Biochemist: The target is a YigZ family protein from Lactobacillaceae. Its site combines a strand, the loop that follows it and nearby helices, and our starting design is a 67-residue minibinder.

Target: MEKYRTIAKNGEAEIVIKKSRFIASIARVESETEAQTFLEETRQKFAKATHHCFAYQLGFNNEIQRMSDDGEPSGTAGAPILDVLEKQQLNNLICVVTRYFGGIKLGAGGLIRAYSHATSNVIQITGLVAGIQQQRYRLTIDYHQLPILTNYLTQQAIVVAATEYTEQVQIAIWLNDDQVDDTQVQITNLLAGQVSFVKESAGFNEVPIQNTEDLD

Starting binder: MKARLNGPELAVLAEELRKAHPRLAEAFELLKRRGERHPDDIFSVDIEVDGDDVSGNIEMDQRRKPR

The two are predicted to dock like this:
Amino acid sequence: MEKYRTIAKNGEAEIVIKKSRFIASIARVESETEAQTFLEETRQKFAKATHHCFAYQLGFNNEIQRMSDDGEPSGTAGAPILDVLEKQQLNNLICVVTRYFGGIKLGAGGLIRAYSHATSNVIQITGLVAGIQQQRYRLTIDYHQLPILTNYLTQQAIVVAATEYTEQVQIAIWLNDDQVDDTQVQITNLLAGQVSFVKESAGFNEVPIQNTEDLD
Amino acid sequence: MKARLNGPELAVLAEELRKAHPRLAEAFELLKRRGERHPDDIFSVDIEVDGDDVSGNIEMDQRRKPR
């Protein structure tokens, strides 16, 4: 089950419109403290720029959203940036768009389009991932079972989170919610019932997805 | 003007500013639609009006209730 979507990696990209430079810097953040830190770092990196406009949204339902025009005409920068993040249903990220004025005024519509384009452009470059909810299970087996279990896990592309070697072998694996029942049956059969399963925690596997603006 | 507005209040303000300041009409239309789409959101508005000029900043600071 897809739980969230976000950028695949942090990134930065520039567009130029009527000699104005718009540099979009985008990063994953999971708290307002992280978002504010990234904003401050971006302001220091581009300290001579006139405007550092931004938007961020946090939480799987975007429970926290902030945006700012940072001295651009009201409504022309922050809202366009945030609209892009919302339209693509992204979570836990910040986009800061730094503008160096190029001497040619763009008007309100031009600014709206420039901030929107700078944001969608950097997202195109970073790519996107979807977070898939998974359950962590700890399996306990004897050492002689390890080669057979390991081969099965590799063949099924099941992610091994950890292996612990004590009197027995304990192997933690991640399973998607919809594969738990079938996988448990298969492993139990494979090991002739000589395995125990302990459900531990939930987490996420991130998989690449296509950007919705994949036309240019 | 400094205020904290919910979505409908922002939409009303944005519509009044759109009518009064044609050069920023597109920007205020965008803000109006955001206010209409997010009725429970709180917006921090810090705008100065000087004749035909509208300057300042509009920031959104929202805390939605858990679902």

Structural biologist: All the structures and outcomes here are computed, not measured, so real binding may differ.

Biochemist: The first trial is L30Y, in the binder's second helix, where leucine rests against target A79 and P80. Is it predicted to bind less well than the starting design?

Structural biologist: No, comparable binding is predicted, so the start remains the incumbent, our best design so far. Tyrosine keeps target A79 and trades P80 for D83. Binder R37 loses its salt bridge to target E86, and binder M60 leaves target L82, so gains and losses may cancel.

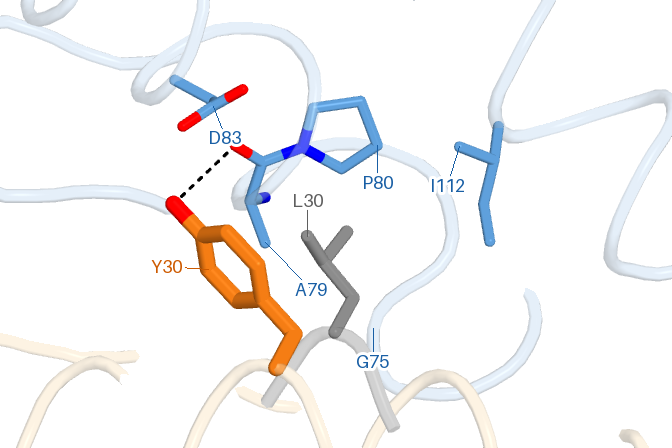
L30Y near target A79, P80 and D83, with the old side chain gray, the new one orange and target residues blue. Here and below, any dashes link polar atoms that lie close in one sampled model; the discussion ignores those that don't recur across predictions.

Biochemist: On the same helix, R34 lies against target M67 and L82 and forms salt bridges with D83 and E86. Does R34I give the target a stronger partner?

Structural biologist: No, a weaker one is predicted, with no reliable placement on the target. Isoleucine is short and uncharged, so losing the salt bridges is a likely cause.

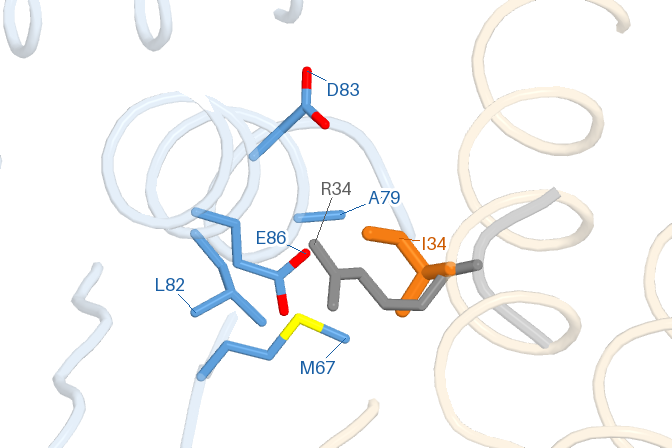
R34I with target M67, L82, D83 and E86.

Biochemist: Binder E26, also in that helix, touches target I112 and pairs with R113. Is E26D harmful or helpful?

Structural biologist: Harmful, according to the prediction, which leaves the complex uncertain. Aspartate keeps the charge but is one carbon shorter, so it may reach target I112 less well.

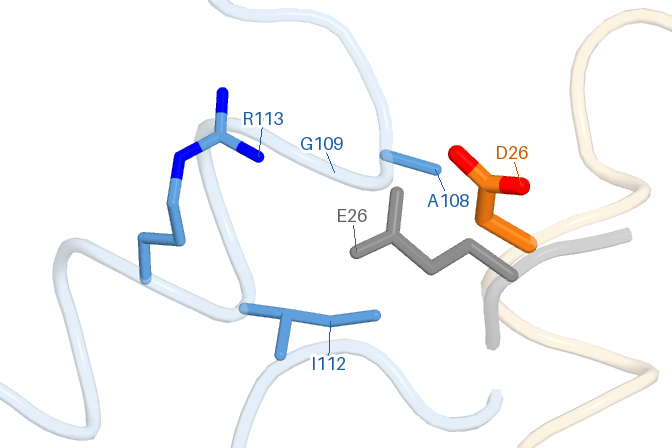
E26D with target G109, I112 and R113.

Biochemist: R34Y puts a ring in place of the arginine that bridges to target D83 and E86. Would it outcompete the incumbent?

Structural biologist: No, it is expected to lose. No dependable binding mode emerges. Tyrosine offers bulk and a hydroxyl, but presumably neither replaces a positive charge beside those acids.

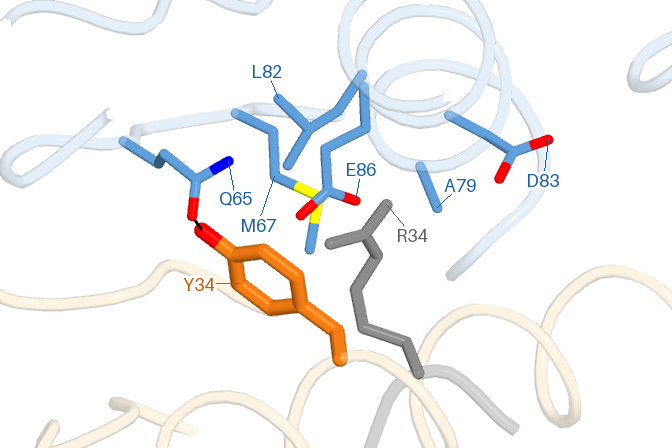
R34Y with target M67, L82, D83 and E86.

Biochemist: In the binder's third strand, M60 nestles against target Q65, M67 and L82. Is M60K expected to bind less well?

Structural biologist: Yes, weaker binding is predicted, and the binder's position becomes unclear. Lysine is similarly long and flexible, but its charge is probably costly against a largely nonpolar patch.

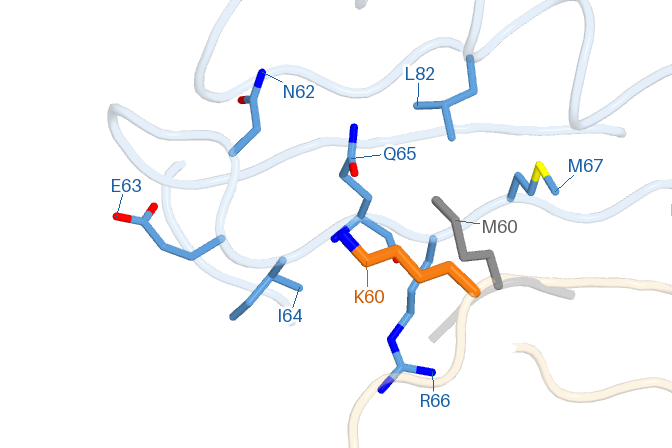
M60K laid onto the earlier design's pose, with target Q65, M67 and L82.

Biochemist: E26L replaces the glutamate that meets target I112 and R113. Does that make a stronger partner?

Structural biologist: Yes, a far stronger one is predicted, and it becomes the incumbent. Leucine gives up the salt bridge but stays against target I112, which binder L30 now touches too. Hydrogen bonds appear from binder H38 to target E86 and from the backbone of binder E48 to target S74. Binder L30, L31 and R34 lose their packing with target A79, G75 and M67, respectively. I infer that a hydrophobic cover for target I112 is worth more than the charge pair.

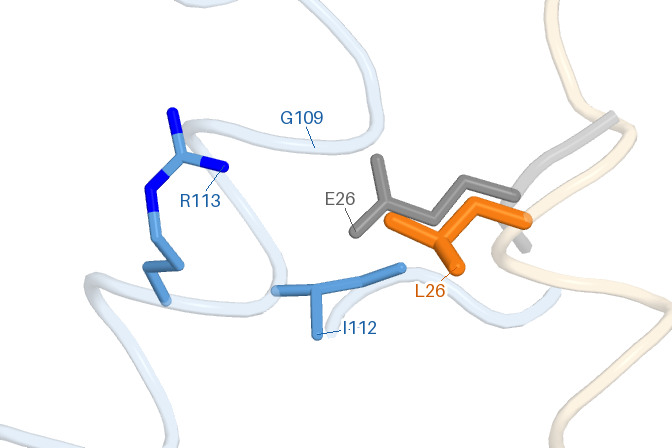
E26L with target G109, I112 and R113.

Biochemist: Binder I58, in the third strand, makes backbone hydrogen bonds with target D69 and leans on S74. Would I58F outcompete the new incumbent?

Structural biologist: Plausibly not; they look evenly matched in the prediction, so isoleucine stays. The ring lies against target M67, D69, S74 and G75, and backbone pairing with D69 survives. Binder G56, P66 and R67 pick up contacts with target G71, E63 and N61, respectively. However, binder N57 loses hydrogen bonds to target D69 and D70, as does binder E59 to target S68, which may offset the gains.

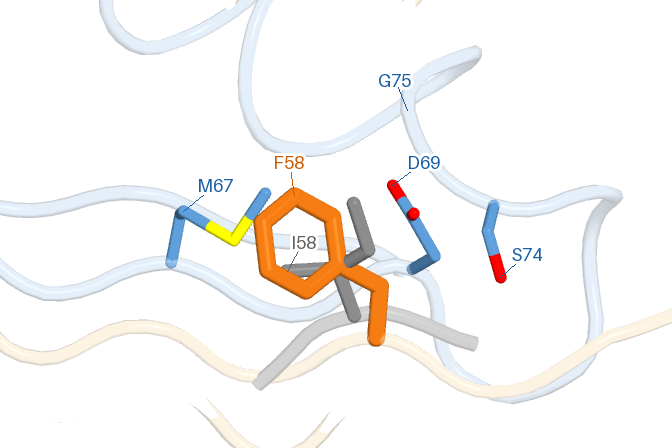
I58F with target M67, D69, S74 and G75.

Biochemist: N6, in the binder's first strand, has no lasting contact with the target. Is N6T predicted to bind less well than the incumbent?

Structural biologist: No, better binding is predicted, and N6T joins E26L in the incumbent. Threonine makes no lasting contact either. Elsewhere, binder G56 gains a backbone hydrogen bond with target G71, while binder F28 comes off target S74. Threonine generally favors strands and may steady the fold, but the contacts alone don't explain the gain.

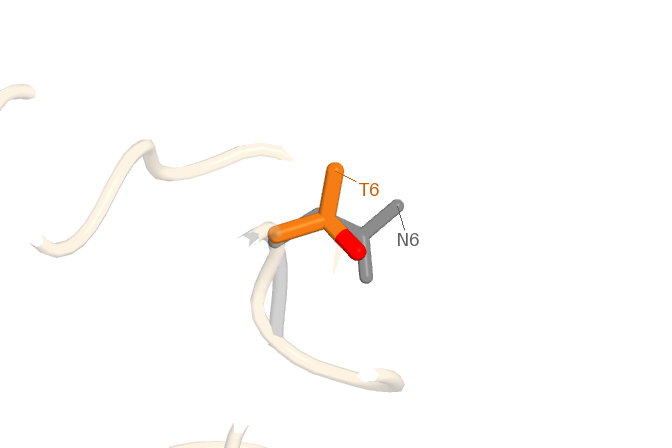
N6T, with no target residue close enough to be drawn.

Biochemist: In the third strand, binder N57 hydrogen-bonds to the backbone of target D69 and D70, while its own backbone bonds to target S74. Does N57T make a stronger partner?

Structural biologist: No, a far weaker one is predicted, without a credible docked arrangement. Threonine may suit a strand, but its short hydroxyl-bearing side chain probably cannot reproduce the amide's bonds to the target loop.

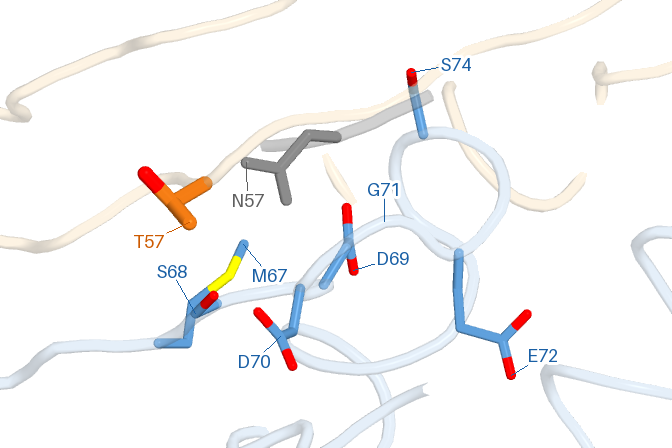
N57T laid onto the earlier design's pose, with target D69, D70 and S74.

Biochemist: Further along that strand, E59 touches target S68 and hydrogen-bonds to it. Is E59K harmful or helpful?

Structural biologist: Very harmful, apparently, as the model finds no trustworthy fit. Glutamate can accept a hydrogen bond from serine and lysine's side chain cannot, which, along with the reversed charge, may account for it.

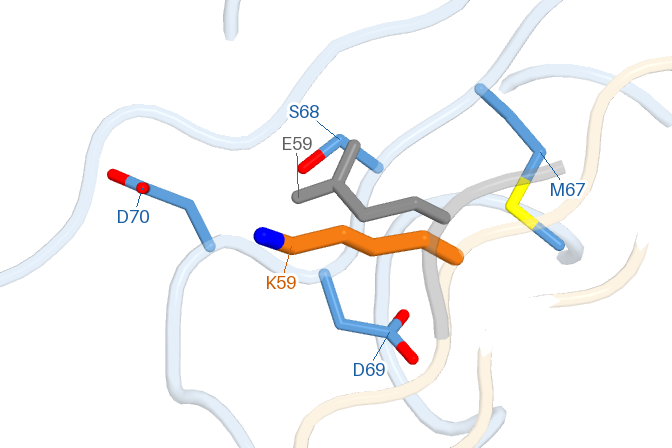
E59K laid onto the earlier design's pose, with target M67, S68 and D69.

Biochemist: K65, in the binder's tail, only grazes target E63. Would K65H outcompete the incumbent?

Structural biologist: No, it is expected to lose by a wide margin, and its placement is uncertain. So faint a contact hardly explains that, though lysine's charge might help near the acidic target E63.

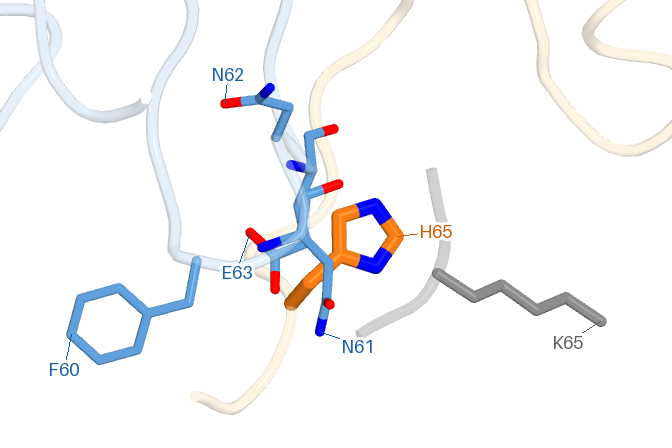
K65H laid onto the earlier design's pose, with target N61, N62 and E63.

Biochemist: Binder Q62, in the third strand, engages target Q65 through backbone pairing, a side-chain hydrogen bond and packing. Is Q62Y expected to bind less well?

Structural biologist: Yes, much weaker binding is predicted, with no well-defined complex. A rigid aromatic ring probably cannot match the way glutamine's flexible amide meets the target's glutamine.

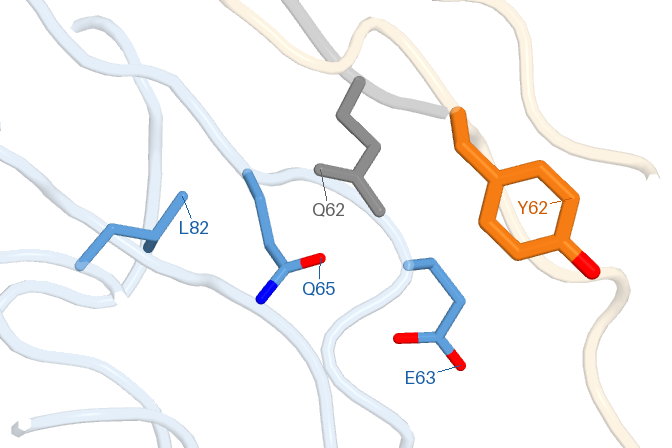
Q62Y laid onto the earlier design's pose, with target E63, Q65 and L82.

Biochemist: In the incumbent, R34 still touches target L82 and bridges to D83 and E86. Does R34M offer the target a stronger partner?

Structural biologist: No, a much weaker one is predicted, again lacking a reliable fit. Methionine keeps a long, flexible chain without the charge. Since isoleucine and tyrosine also fare worse, the salt bridges look like the important feature.

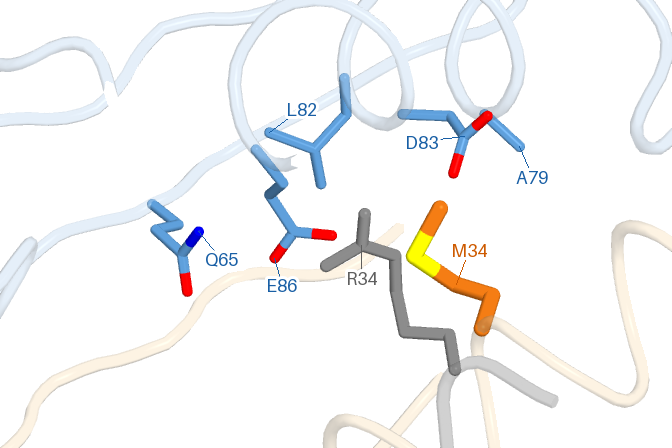
R34M with target L82, D83 and E86.

Biochemist: Q62R replaces the binder glutamine that partners target Q65. Is that change harmful or helpful?

Structural biologist: Very harmful, by the prediction, which cannot place the binder with confidence. Arginine can donate hydrogen bonds, but it is longer and charged. Together with tyrosine, it suggests that this position needs the size and bonding pattern of an amide.

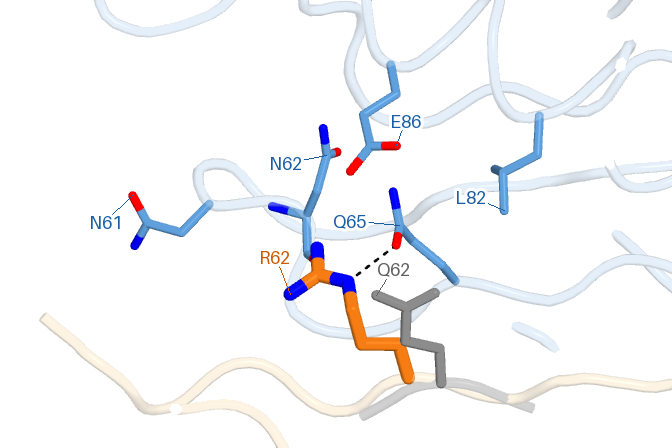
Q62R with target N62, Q65, L82 and E86.

Biochemist: R64 ends the binder's third strand. It pairs with and rests on target E63, and hydrogen-bonds to target Q65 and the backbone of N61 and N62. Would R64K outcompete the incumbent?

Structural biologist: No, it is expected to lose heavily, with its binding mode unresolved. The charge is unchanged, so geometry is the likely issue: arginine's flat guanidinium can reach several spread-out acceptors that lysine's single amine cannot span.

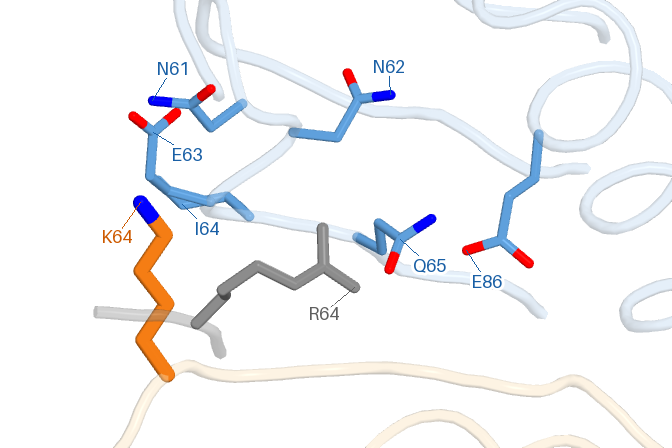
R64K laid onto the earlier design's pose, with target N61, N62, E63 and Q65.

Biochemist: V49, in a binder loop, just brushes target S74. Is V49H predicted to bind less well than the incumbent?

Structural biologist: Yes, far weaker binding is predicted. The binder docks differently, and histidine finds no consistent target contact. Perhaps the loop changes shape, but valine's slight contact doesn't account for so large an effect.

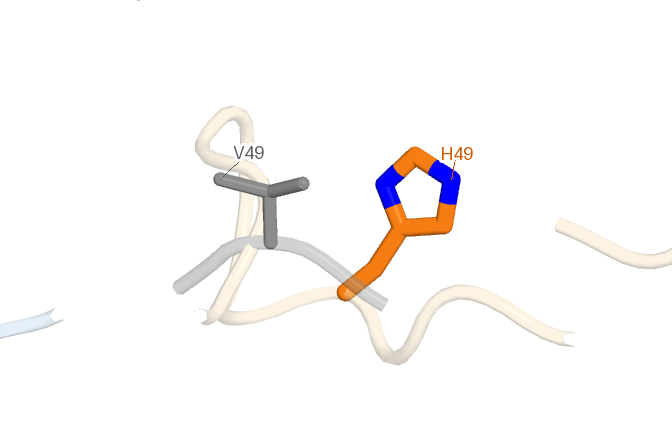
V49H, with the old binder laid onto the new pose and no target residue close enough to be drawn.

Biochemist: In the second helix, binder L30 now sits against target I112. Does L30E make a stronger partner?

Structural biologist: No, a far weaker one is predicted, and no convincing complex forms. Tyrosine is tolerated here in the starting design, so the trouble is probably a negative charge on a hydrophobic surface, with target D83 nearby.

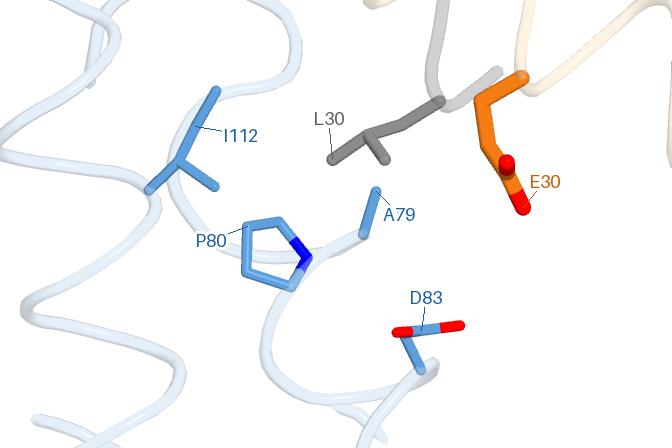
L30E with target A79, P80, D83 and I112.

Biochemist: Binder G56, in the loop before the third strand, makes backbone hydrogen bonds with target G71 and E72. Is G56E harmful or helpful?

Structural biologist: Very harmful, apparently; the modelled binder has no secure position. Glycine probably lets the backbones approach closely, whereas glutamate adds bulk and a like charge near target E72.

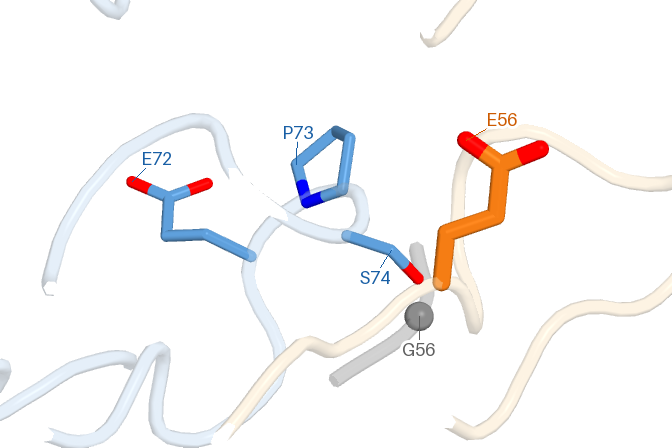
G56E laid onto the earlier design's pose, with target E72, P73 and S74.

Biochemist: Which design comes out best overall?

Structural biologist: E26L+N6T, which has a confidently modelled interface and is predicted to bind far better than the start.

Final binder: MKARLTGPELAVLAEELRKAHPRLALAFELLKRRGERHPDDIFSVDIEVDGDDVSGNIEMDQRRKPR

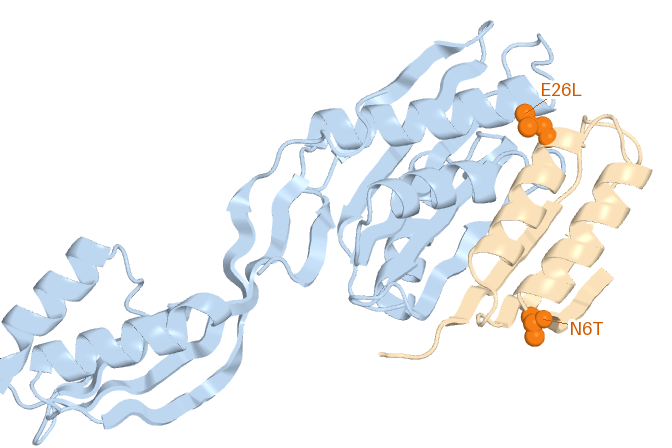
The whole final complex, with the target pale blue, the binder pale orange and the side chains changed by E26L+N6T as orange spheres.

Biochemist: So what does this target want from a binder?

Structural biologist: The predictions favor a helix that is hydrophobic toward target I112 and positive toward target D83 and E86. That means leucines at binder positions 26 and 30, and arginines at 34 and, judging by contacts alone, 37. Acids at 26 or 30 and neutral replacements at 34 are disfavored.

They also favor a strand whose backbone pairs along target E63 to D69, entered through a glycine at binder position 56. On the binder, that strand carries amides at 57 and 62, glutamate at 59, arginine at 64, and nonpolar side chains at 58 and 60, with isoleucine or phenylalanine serving about equally at 58. Keeping polarity or charge alone seems insufficient, as N57T and R64K suggest, and lysine is best avoided at 59 and 60. Away from the main contacts, the predictions prefer binder T6, V49 and K65, so a position that scarcely meets the target is not necessarily free to change.